Substitutions in a minibinder against a Hydrogenophaga SH3 domain-containing protein

The starting design is a 78-residue minibinder modelled against an SH3 domain-containing protein from Hydrogenophaga sp. All structures and outcomes here are computed predictions, and none has been tested by experiment.

Target sequence, possibly one domain of the protein: MTPTVNFPPGHPTLLRHPVPDGIPFPVETVLELPAVAYEVEQRDDWWIVRVVVTGEAVYQGPGPVDVFVSEAPF

Starting binder sequence: SELILMRLGDFDVAIVIDRLPRGRIKVRFLWRRRGFEQPHRVLIDRPMSDRELRRLILRIARYAERLSVAAYERKLRQ

Modelled complex:
């Protein structure tokens, strides 16, 4: 069975975050909602990204963290 | 472009390699855990040799494998 990877079309909303004990590059993860639906909060070294309407945290951990619209297709 | 597809544990992985002028290489390392819809990527765009590229690919592949193991271990601790 051949693996298949579907990539989102267009300009997805991306969460950029570091990876602990890993590669020296940030990971960018596709988020479901438009970028404006998220709020980034920083408390010292701890970063939280929440859906504004529900308060659901989609990321907690070390930073830096960004939420942005991809400027090019994924 | 060169495309490499592989399976690493629970992950489907794609590595897309574009060779650009002046020795620049653009690598998109893309992965998704089977059964999950949320893809992830690492985008690297810089000058590098073929030897450096091979090492980079191996490092990224090991990272994806470690994510699978770490997620499993966290589940066991709950």
């Amino acid at each position: 069975m051949t693996p298949t990877v579907n990539f989102p079309p267009g300009h997805p909303t991306l969460l950029r975050h570091p990876v602990p004990d890993g590669i020296p590059f940030p990971v960018e993860t596709v988020l479901e909602l438009p970028a404006v639906a998220y709020e980034v909060e920083q408390r010292d070294d701890w970063w939280i990204v929440r859906v504004v309407v529900t308060g659901e945290a989609v990321y907690q951990g070390p930073g830096p963290v960004d939420v942005f619209v991809s400027e090019a297709p994924f | 472009s060169e495309l490499i597809l592989m399976r690493l544990g629970d992950f489907d992985v794609a590595i897309v390699i574009d060779r650009l002028p002046r020795g620049r290489i653009k690598v998109r390392f893309l992965w998704r855990r089977r059964g999950f819809e949320q893809p992830h990527r690492v985008l690297i765009d810089r000058p590098m040799s073929d030897r450096e590229l091979r090492r980079l690919i191996l490092r990224i592949a090991r990272y994806a494998e470690r994510l699978s193991v770490a997620a499993y271990e966290r589940k066991l601790r709950q």

The binder's fourth strand pairs with a target strand, forming backbone hydrogen bonds from Pro39 to target Val30 and from Arg41 to target Glu28. Binder Val42, Ile44 and Leu56 gather around target Phe25, while the binder's helix lies along the target loop from Val19 to Pro24. On the binder's third strand, Leu30 rests against target Phe7 and Phe74.

Each trial is compared with the reference, meaning the best design so far. Residues below belong to the binder unless marked as the target's.

1. Leu43, on the fourth strand, has no lasting contact with the target. If Leu43→Phe were made, would predicted binding suffer? Result: Yes, it would suffer greatly, and the starting design remains the reference. The variant cannot be placed reliably on the target. The larger ring may be hard to fit beside the paired strands, but no contacts are available to confirm this.

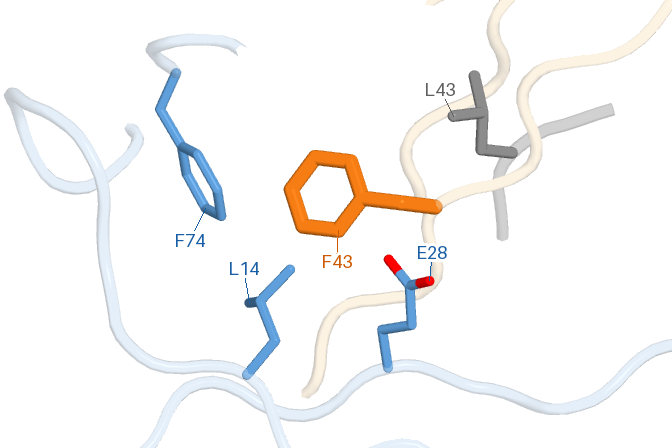
Leu43→Phe is shown with target Leu14, Glu28 and Phe74, with the old side chain in gray, the new one in orange and target residues in blue. Throughout, dashed lines are the polar contacts of just the one model drawn; only those that persist from model to model count as bonds in the text.

2. Asp12, on the second strand, lies against target Pro3. Is Asp12→Thr expected to be affinity-enhancing or affinity-reducing? Result: Expected to be strongly enhancing, and the variant becomes the reference. Thr12 has no steady target contact, but the binder settles into a different position. Val16 and Arg28 now meet target Phe7, and Lys26 hydrogen-bonds to the backbone of target Phe74. In exchange, Leu30 leaves target Phe74, Trp31 leaves target Val27, and Arg32 loses its hydrogen bond to the backbone of target Asn6. The gain probably comes from this reseating, perhaps helped by removing a charge beside a nonpolar proline and by threonine's preference for strands.

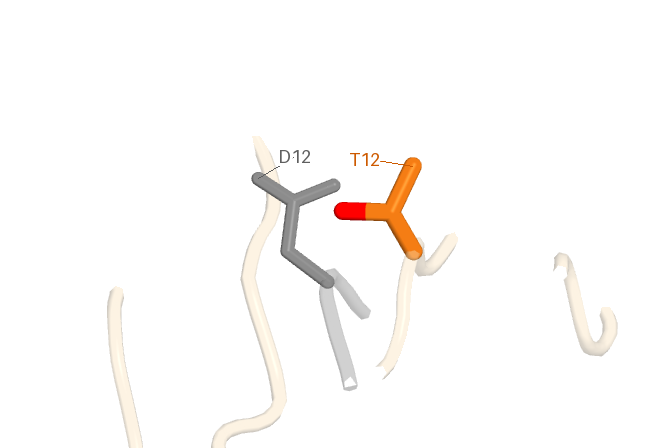
Asp12→Thr is shown with the two binders superimposed and no target residue near enough to draw.

3. In the new reference, Leu43 just grazes target Phe25 and Glu28. With Leu43→Phe in this setting, is the binder predicted to become less sticky toward the target? Result: Yes, far less sticky in the model, so leucine stays. Phe43 finds no stable partner and the binder shifts. Arg28 loses its hydrogen bond to the backbone of target Phe74, and Leu56 parts from target Ile23 and Phe25. Both trials at this position suggest that the ring disturbs the fit without adding useful packing.

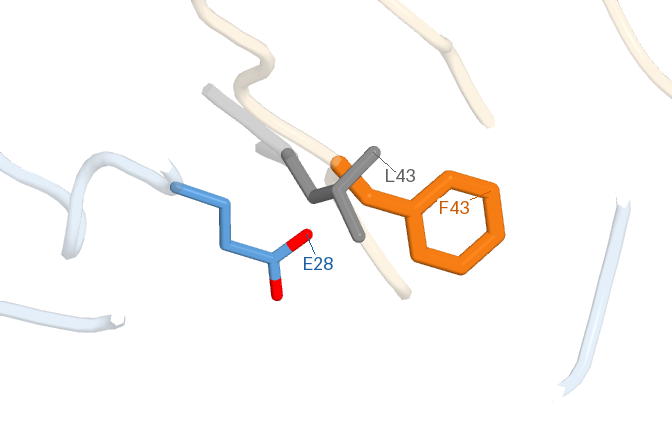
Leu43→Phe is shown beside target Glu28.

4. Leu5, on the first strand, brushes target Pro3. If Leu5→Tyr were made, would predicted binding suffer? Result: No, it would hold steady, and the reference is unchanged. Tyr5 sits more fully against target Pro3, as aromatic rings often do with proline. A contact so near the end of the target chain may be worth little.

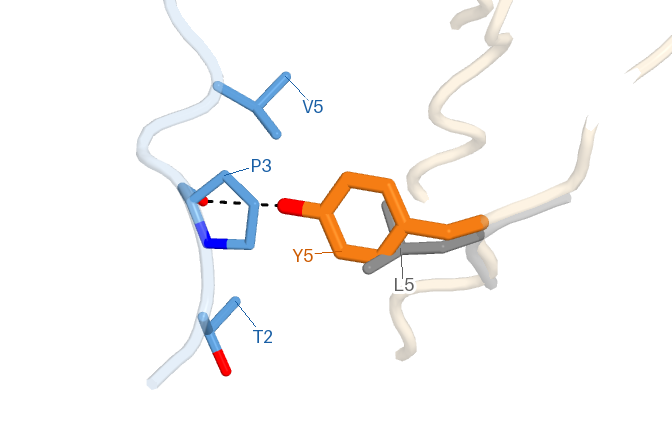
Leu5→Tyr is shown with target Thr2, Pro3 and Val5.

5. Arg32, on the third strand, hydrogen-bonds to the backbone of target Thr4. Is Arg32→Tyr expected to enhance or reduce affinity? Result: Expected to reduce it sharply, so arginine stays. No dependable bound arrangement emerges. One possibility is that a rigid ring cannot reach the target backbone as a long, flexible arginine can.

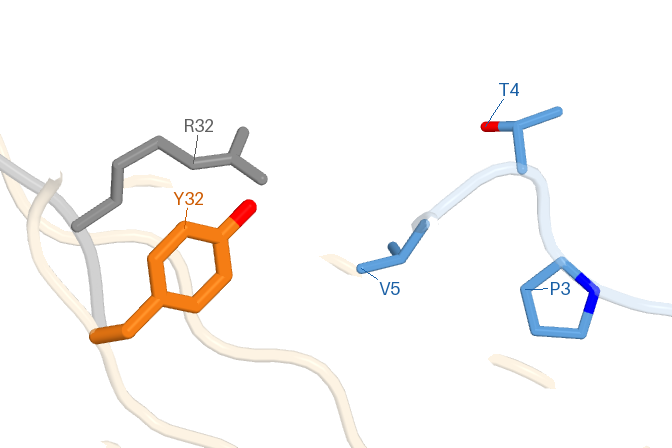
Arg32→Tyr is shown with target Pro3, Thr4 and Val5.

6. Ile44, on the fourth strand, presses against target Phe25. With Ile44→Tyr, does the modelled binder become less sticky? Result: Yes, it is predicted to be much less sticky, and the substitution is dropped. Tyr44 holds no steady contact, and the binder moves. Met48 leaves target Phe25, and hydrogen bonds vanish from His40 to target Thr29 and from Arg28 to the backbone of target Phe74. Tyrosine is probably too bulky or too polar for the space isoleucine fills.

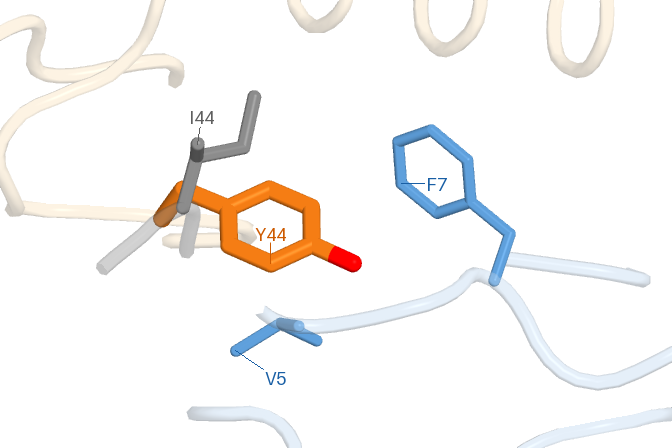
Ile44→Tyr is shown on superimposed binders with target Val5 and Phe7.

7. Trp31, on the third strand, has no persistent target contact in the reference. If Trp31→Phe were made, would predicted binding suffer? Result: No, it would improve, and this variant, which retains Thr12, becomes the reference. Phe31 does not engage the target either. Nearby, Gln38 trades its packing against target Thr29 for a hydrogen bond to the backbone of target Val30. The smaller ring may let the neighboring strand settle better, which would be an indirect effect.

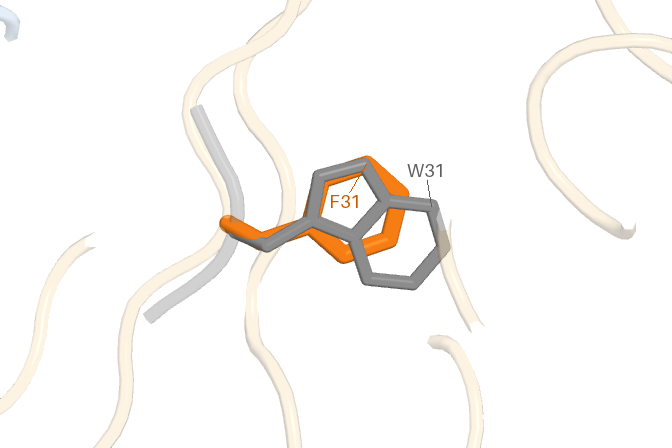
Trp31→Phe is shown with no target residue close enough to draw.

8. Arg28, on the third strand, touches target Phe7 and Phe74 and hydrogen-bonds to the latter's backbone. Is Arg28→Lys expected to be affinity-enhancing or affinity-reducing? Result: Expected to be neither, so the reference stands. Lys28 keeps both ring contacts but loses the hydrogen bond, while Val42 gains contact with target Phe25. A long, positively charged side chain across the two rings may be enough here.

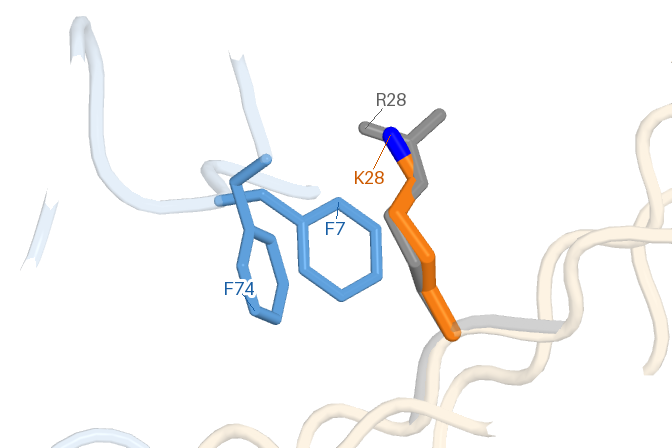
Arg28→Lys is shown with target Phe7 and Phe74.

9. Arg41, on the fourth strand, lies against target Glu28 and Phe74, forming both a salt bridge and a backbone hydrogen bond with the glutamate. With Arg41→Gly, is the binder predicted to become less sticky? Result: No, about equally sticky in the model, and arginine is retained. Gly41 keeps only the bond between backbones. Lys26 moves its hydrogen bond from the backbone of target Phe74 to that of target Pro73. His40 and Val42 both leave target Val27, and Val42 meets target Phe25. Strand pairing, which needs no side chain, seems to matter more than the salt bridge.

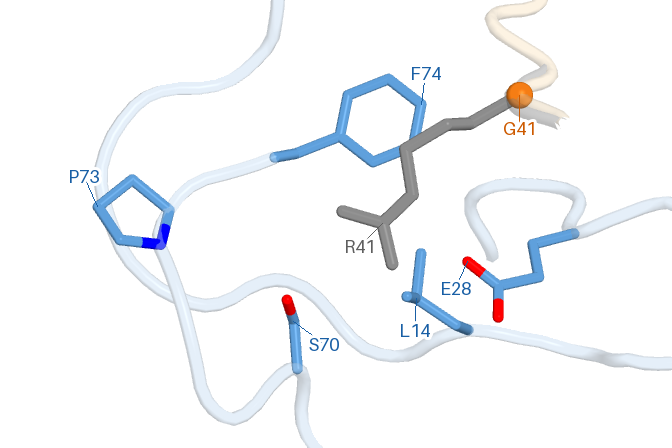
Arg41→Gly is shown with target Leu14, Glu28, Ser70, Pro73 and Phe74.

10. The reference still has Arg41 paired with target Glu28 and touching target Phe74. If Arg41→Leu were made, would predicted binding suffer? Result: No, it would stay about level, leaving the reference as it is. Leu41 preserves the backbone bond and the packing against both residues, without the salt bridge. As with glycine, the charge appears dispensable, perhaps because water competes for exposed ion pairs.

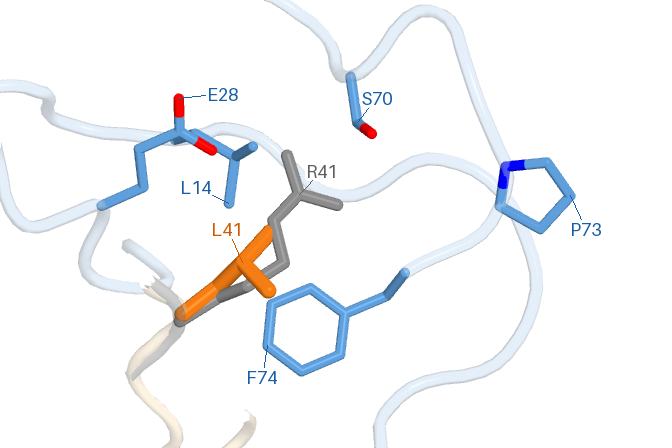
Arg41→Leu is shown with target Leu14, Glu28, Ser70, Pro73 and Phe74.

11. Leu67, in the helix, rests on target His17. Is Leu67→Val expected to raise or lower affinity? Result: Expected to do neither, and it is not carried forward. Val67 still reaches target His17. Tyr63 adds hydrogen bonds to target His17 and the backbone of target Pro18, plus a contact with target Val27. A smaller nonpolar residue seems adequate, though the contacts do not explain why these additions bring no gain.

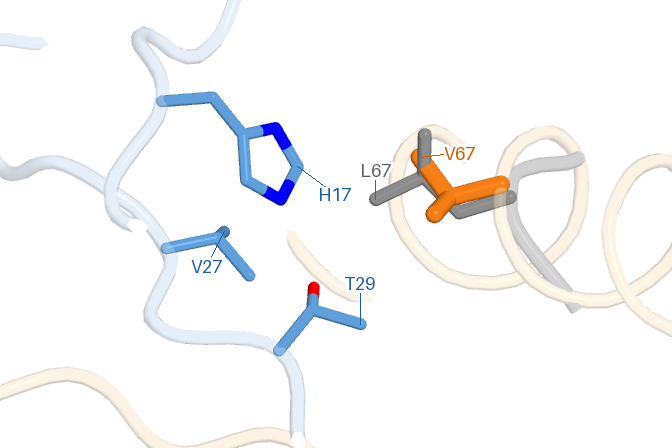
Leu67→Val is shown with target His17, Val27 and Thr29.

12. Ile44 remains against target Phe25 in the reference. With Ile44→Arg, does the modelled binder become less sticky? Result: Yes, it is predicted to be far less sticky, so isoleucine stays. The model finds no convincing placement for the variant. A long, charged side chain is probably costly to bury in the nonpolar cluster around that ring.

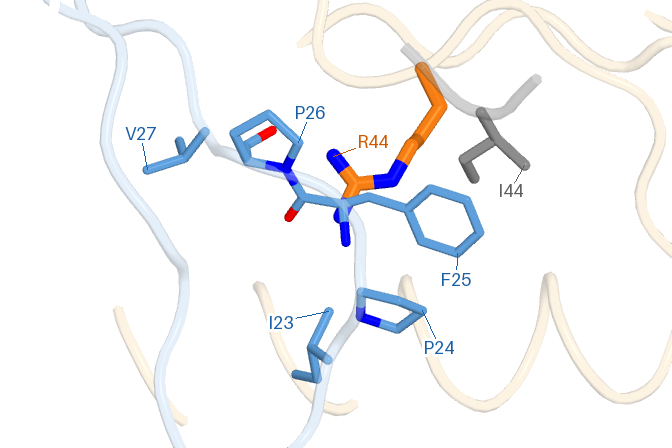
Ile44→Arg is shown on superimposed binders with target Ile23, Pro24, Phe25, Pro26 and Val27.

13. Ile44 meets target Phe25 through a branched hydrocarbon side chain. If Ile44→Ala were made, would predicted binding suffer? Result: Yes, severely, and the reference is kept. The variant's position on the target is uncertain. Alanine is nonpolar but probably too short to reach the ring. Taken with tyrosine and arginine, this suggests that the site needs both hydrophobic character and a particular size.

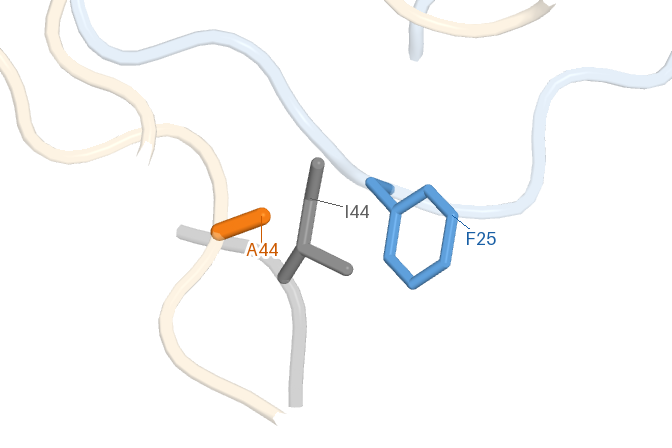
Ile44→Ala is shown on superimposed binders with target Phe25.

14. Arg59, in the helix, contacts target Ile23 and hydrogen-bonds to the backbone of target Asp21. Is Arg59→Lys expected to be affinity-enhancing or affinity-reducing? Result: Expected to be neither, so arginine remains. Lys59 keeps the contact with target Ile23 and gives up the hydrogen bond. The hydrocarbon stretch that both side chains share may be the useful part.

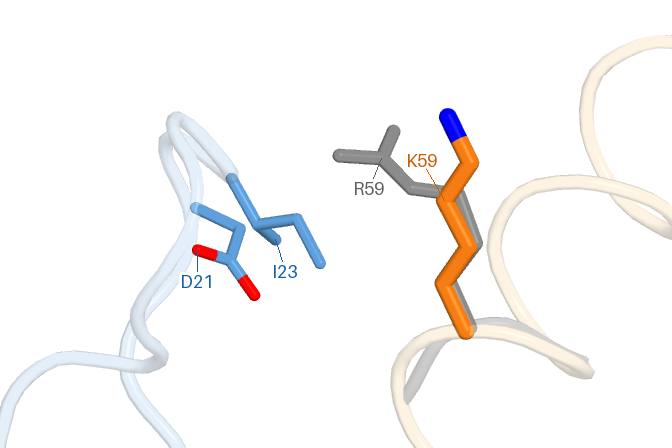
Arg59→Lys is shown with target Asp21 and Ile23.

15. Arg46, in the loop after the fourth strand, leans on target Phe25. With Arg46→His, is the binder predicted to become less sticky? Result: No, about as sticky in the model, and the reference is unchanged. His46 touches the same ring, and Val42 joins it there. This loop position appears less demanding about shape than position 44.

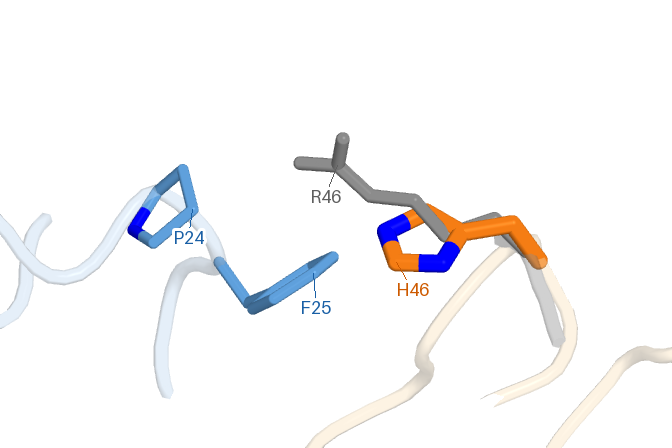
Arg46→His is shown with target Pro24 and Phe25.

16. Pro39, on the fourth strand, nestles among target Pro8, Val30 and Phe74 and shares a backbone hydrogen bond with the valine. If Pro39→Ile were made, would predicted binding suffer? Result: No, it would hold steady, and proline stays. Ile39 keeps these contacts and adds target Phe7, while Gln78 gains a hydrogen bond to target Glu56. However, Gln38 loses its bond to the backbone of target Val30, Arg41 its packing against target Glu28, and Lys75 its salt bridge with target Glu32. The gains and losses plausibly cancel.

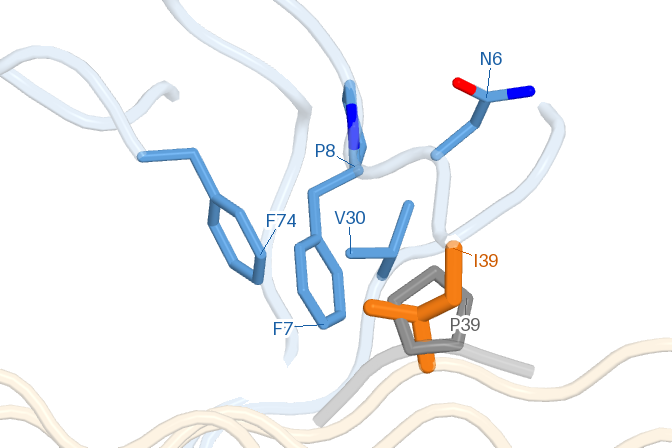
Pro39→Ile is shown with target Asn6, Phe7, Pro8, Val30 and Phe74.

17. Lys26, on the third strand, lies against target Phe74 and hydrogen-bonds to its backbone. Is Lys26→Leu expected to enhance or reduce affinity? Result: Expected to do neither, so lysine is kept. Leu26 makes no sustained target contact, while Val42 picks up target Phe25. Either the lysine contributes little or the added packing offsets its loss.

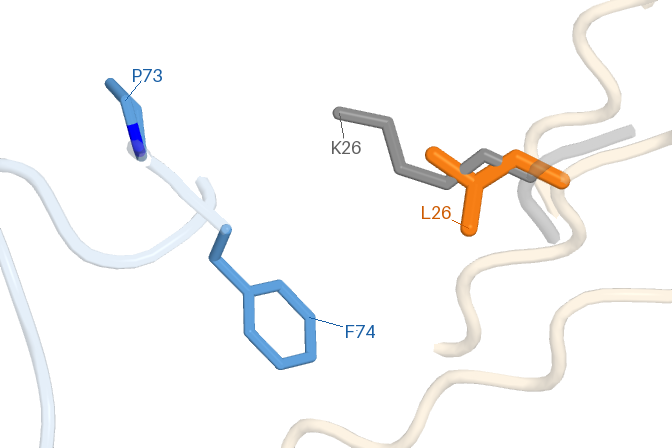
Lys26→Leu is shown with target Pro73 and Phe74.

The best design overall carries Asp12→Thr/Trp31→Phe. It is predicted to bind far better than the starting design, and its interface is modelled with confidence.

Final binder sequence: SELILMRLGDFTVAIVIDRLPRGRIKVRFLFRRRGFEQPHRVLIDRPMSDRELRRLILRIARYAERLSVAAYERKLRQ

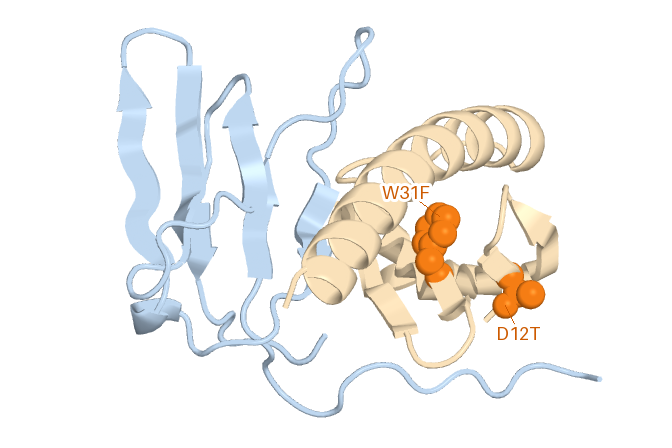
The whole final complex is shown with the target in pale blue, the binder in pale orange, and binder Thr12 and Phe31 as orange spheres.

The predictions favor a binder that pairs its fourth strand with target Glu28 and Val30 and covers the nonpolar patches on either side. Ile44 appears central to the patch at target Phe25 and Ile23, supported by Arg46, Met48, Leu56, Arg59 and Ile60. Val16, Arg28, Leu30 and Pro39 cover the patch around target Phe7 and Phe74. The helix extends the interface through Tyr63 and Leu67 at target His17, and through salt bridges from Lys75 and Arg77 to target Glu32 and Glu56, respectively.

The favored side chains are a medium-sized, branched hydrophobic residue at position 44, leucine at 43 and arginine at 32. Threonine at 12 and phenylalanine at 31 seem to help by changing how the binder sits. There is more latitude elsewhere: arginine or lysine serves at 28 and 59, proline or isoleucine at 39, arginine or histidine at 46, and leucine or valine at 67, while either 26 or 41 can lose its charge. The predictions argue against phenylalanine at 43, tyrosine at 32, and tyrosine, arginine or alanine at 44.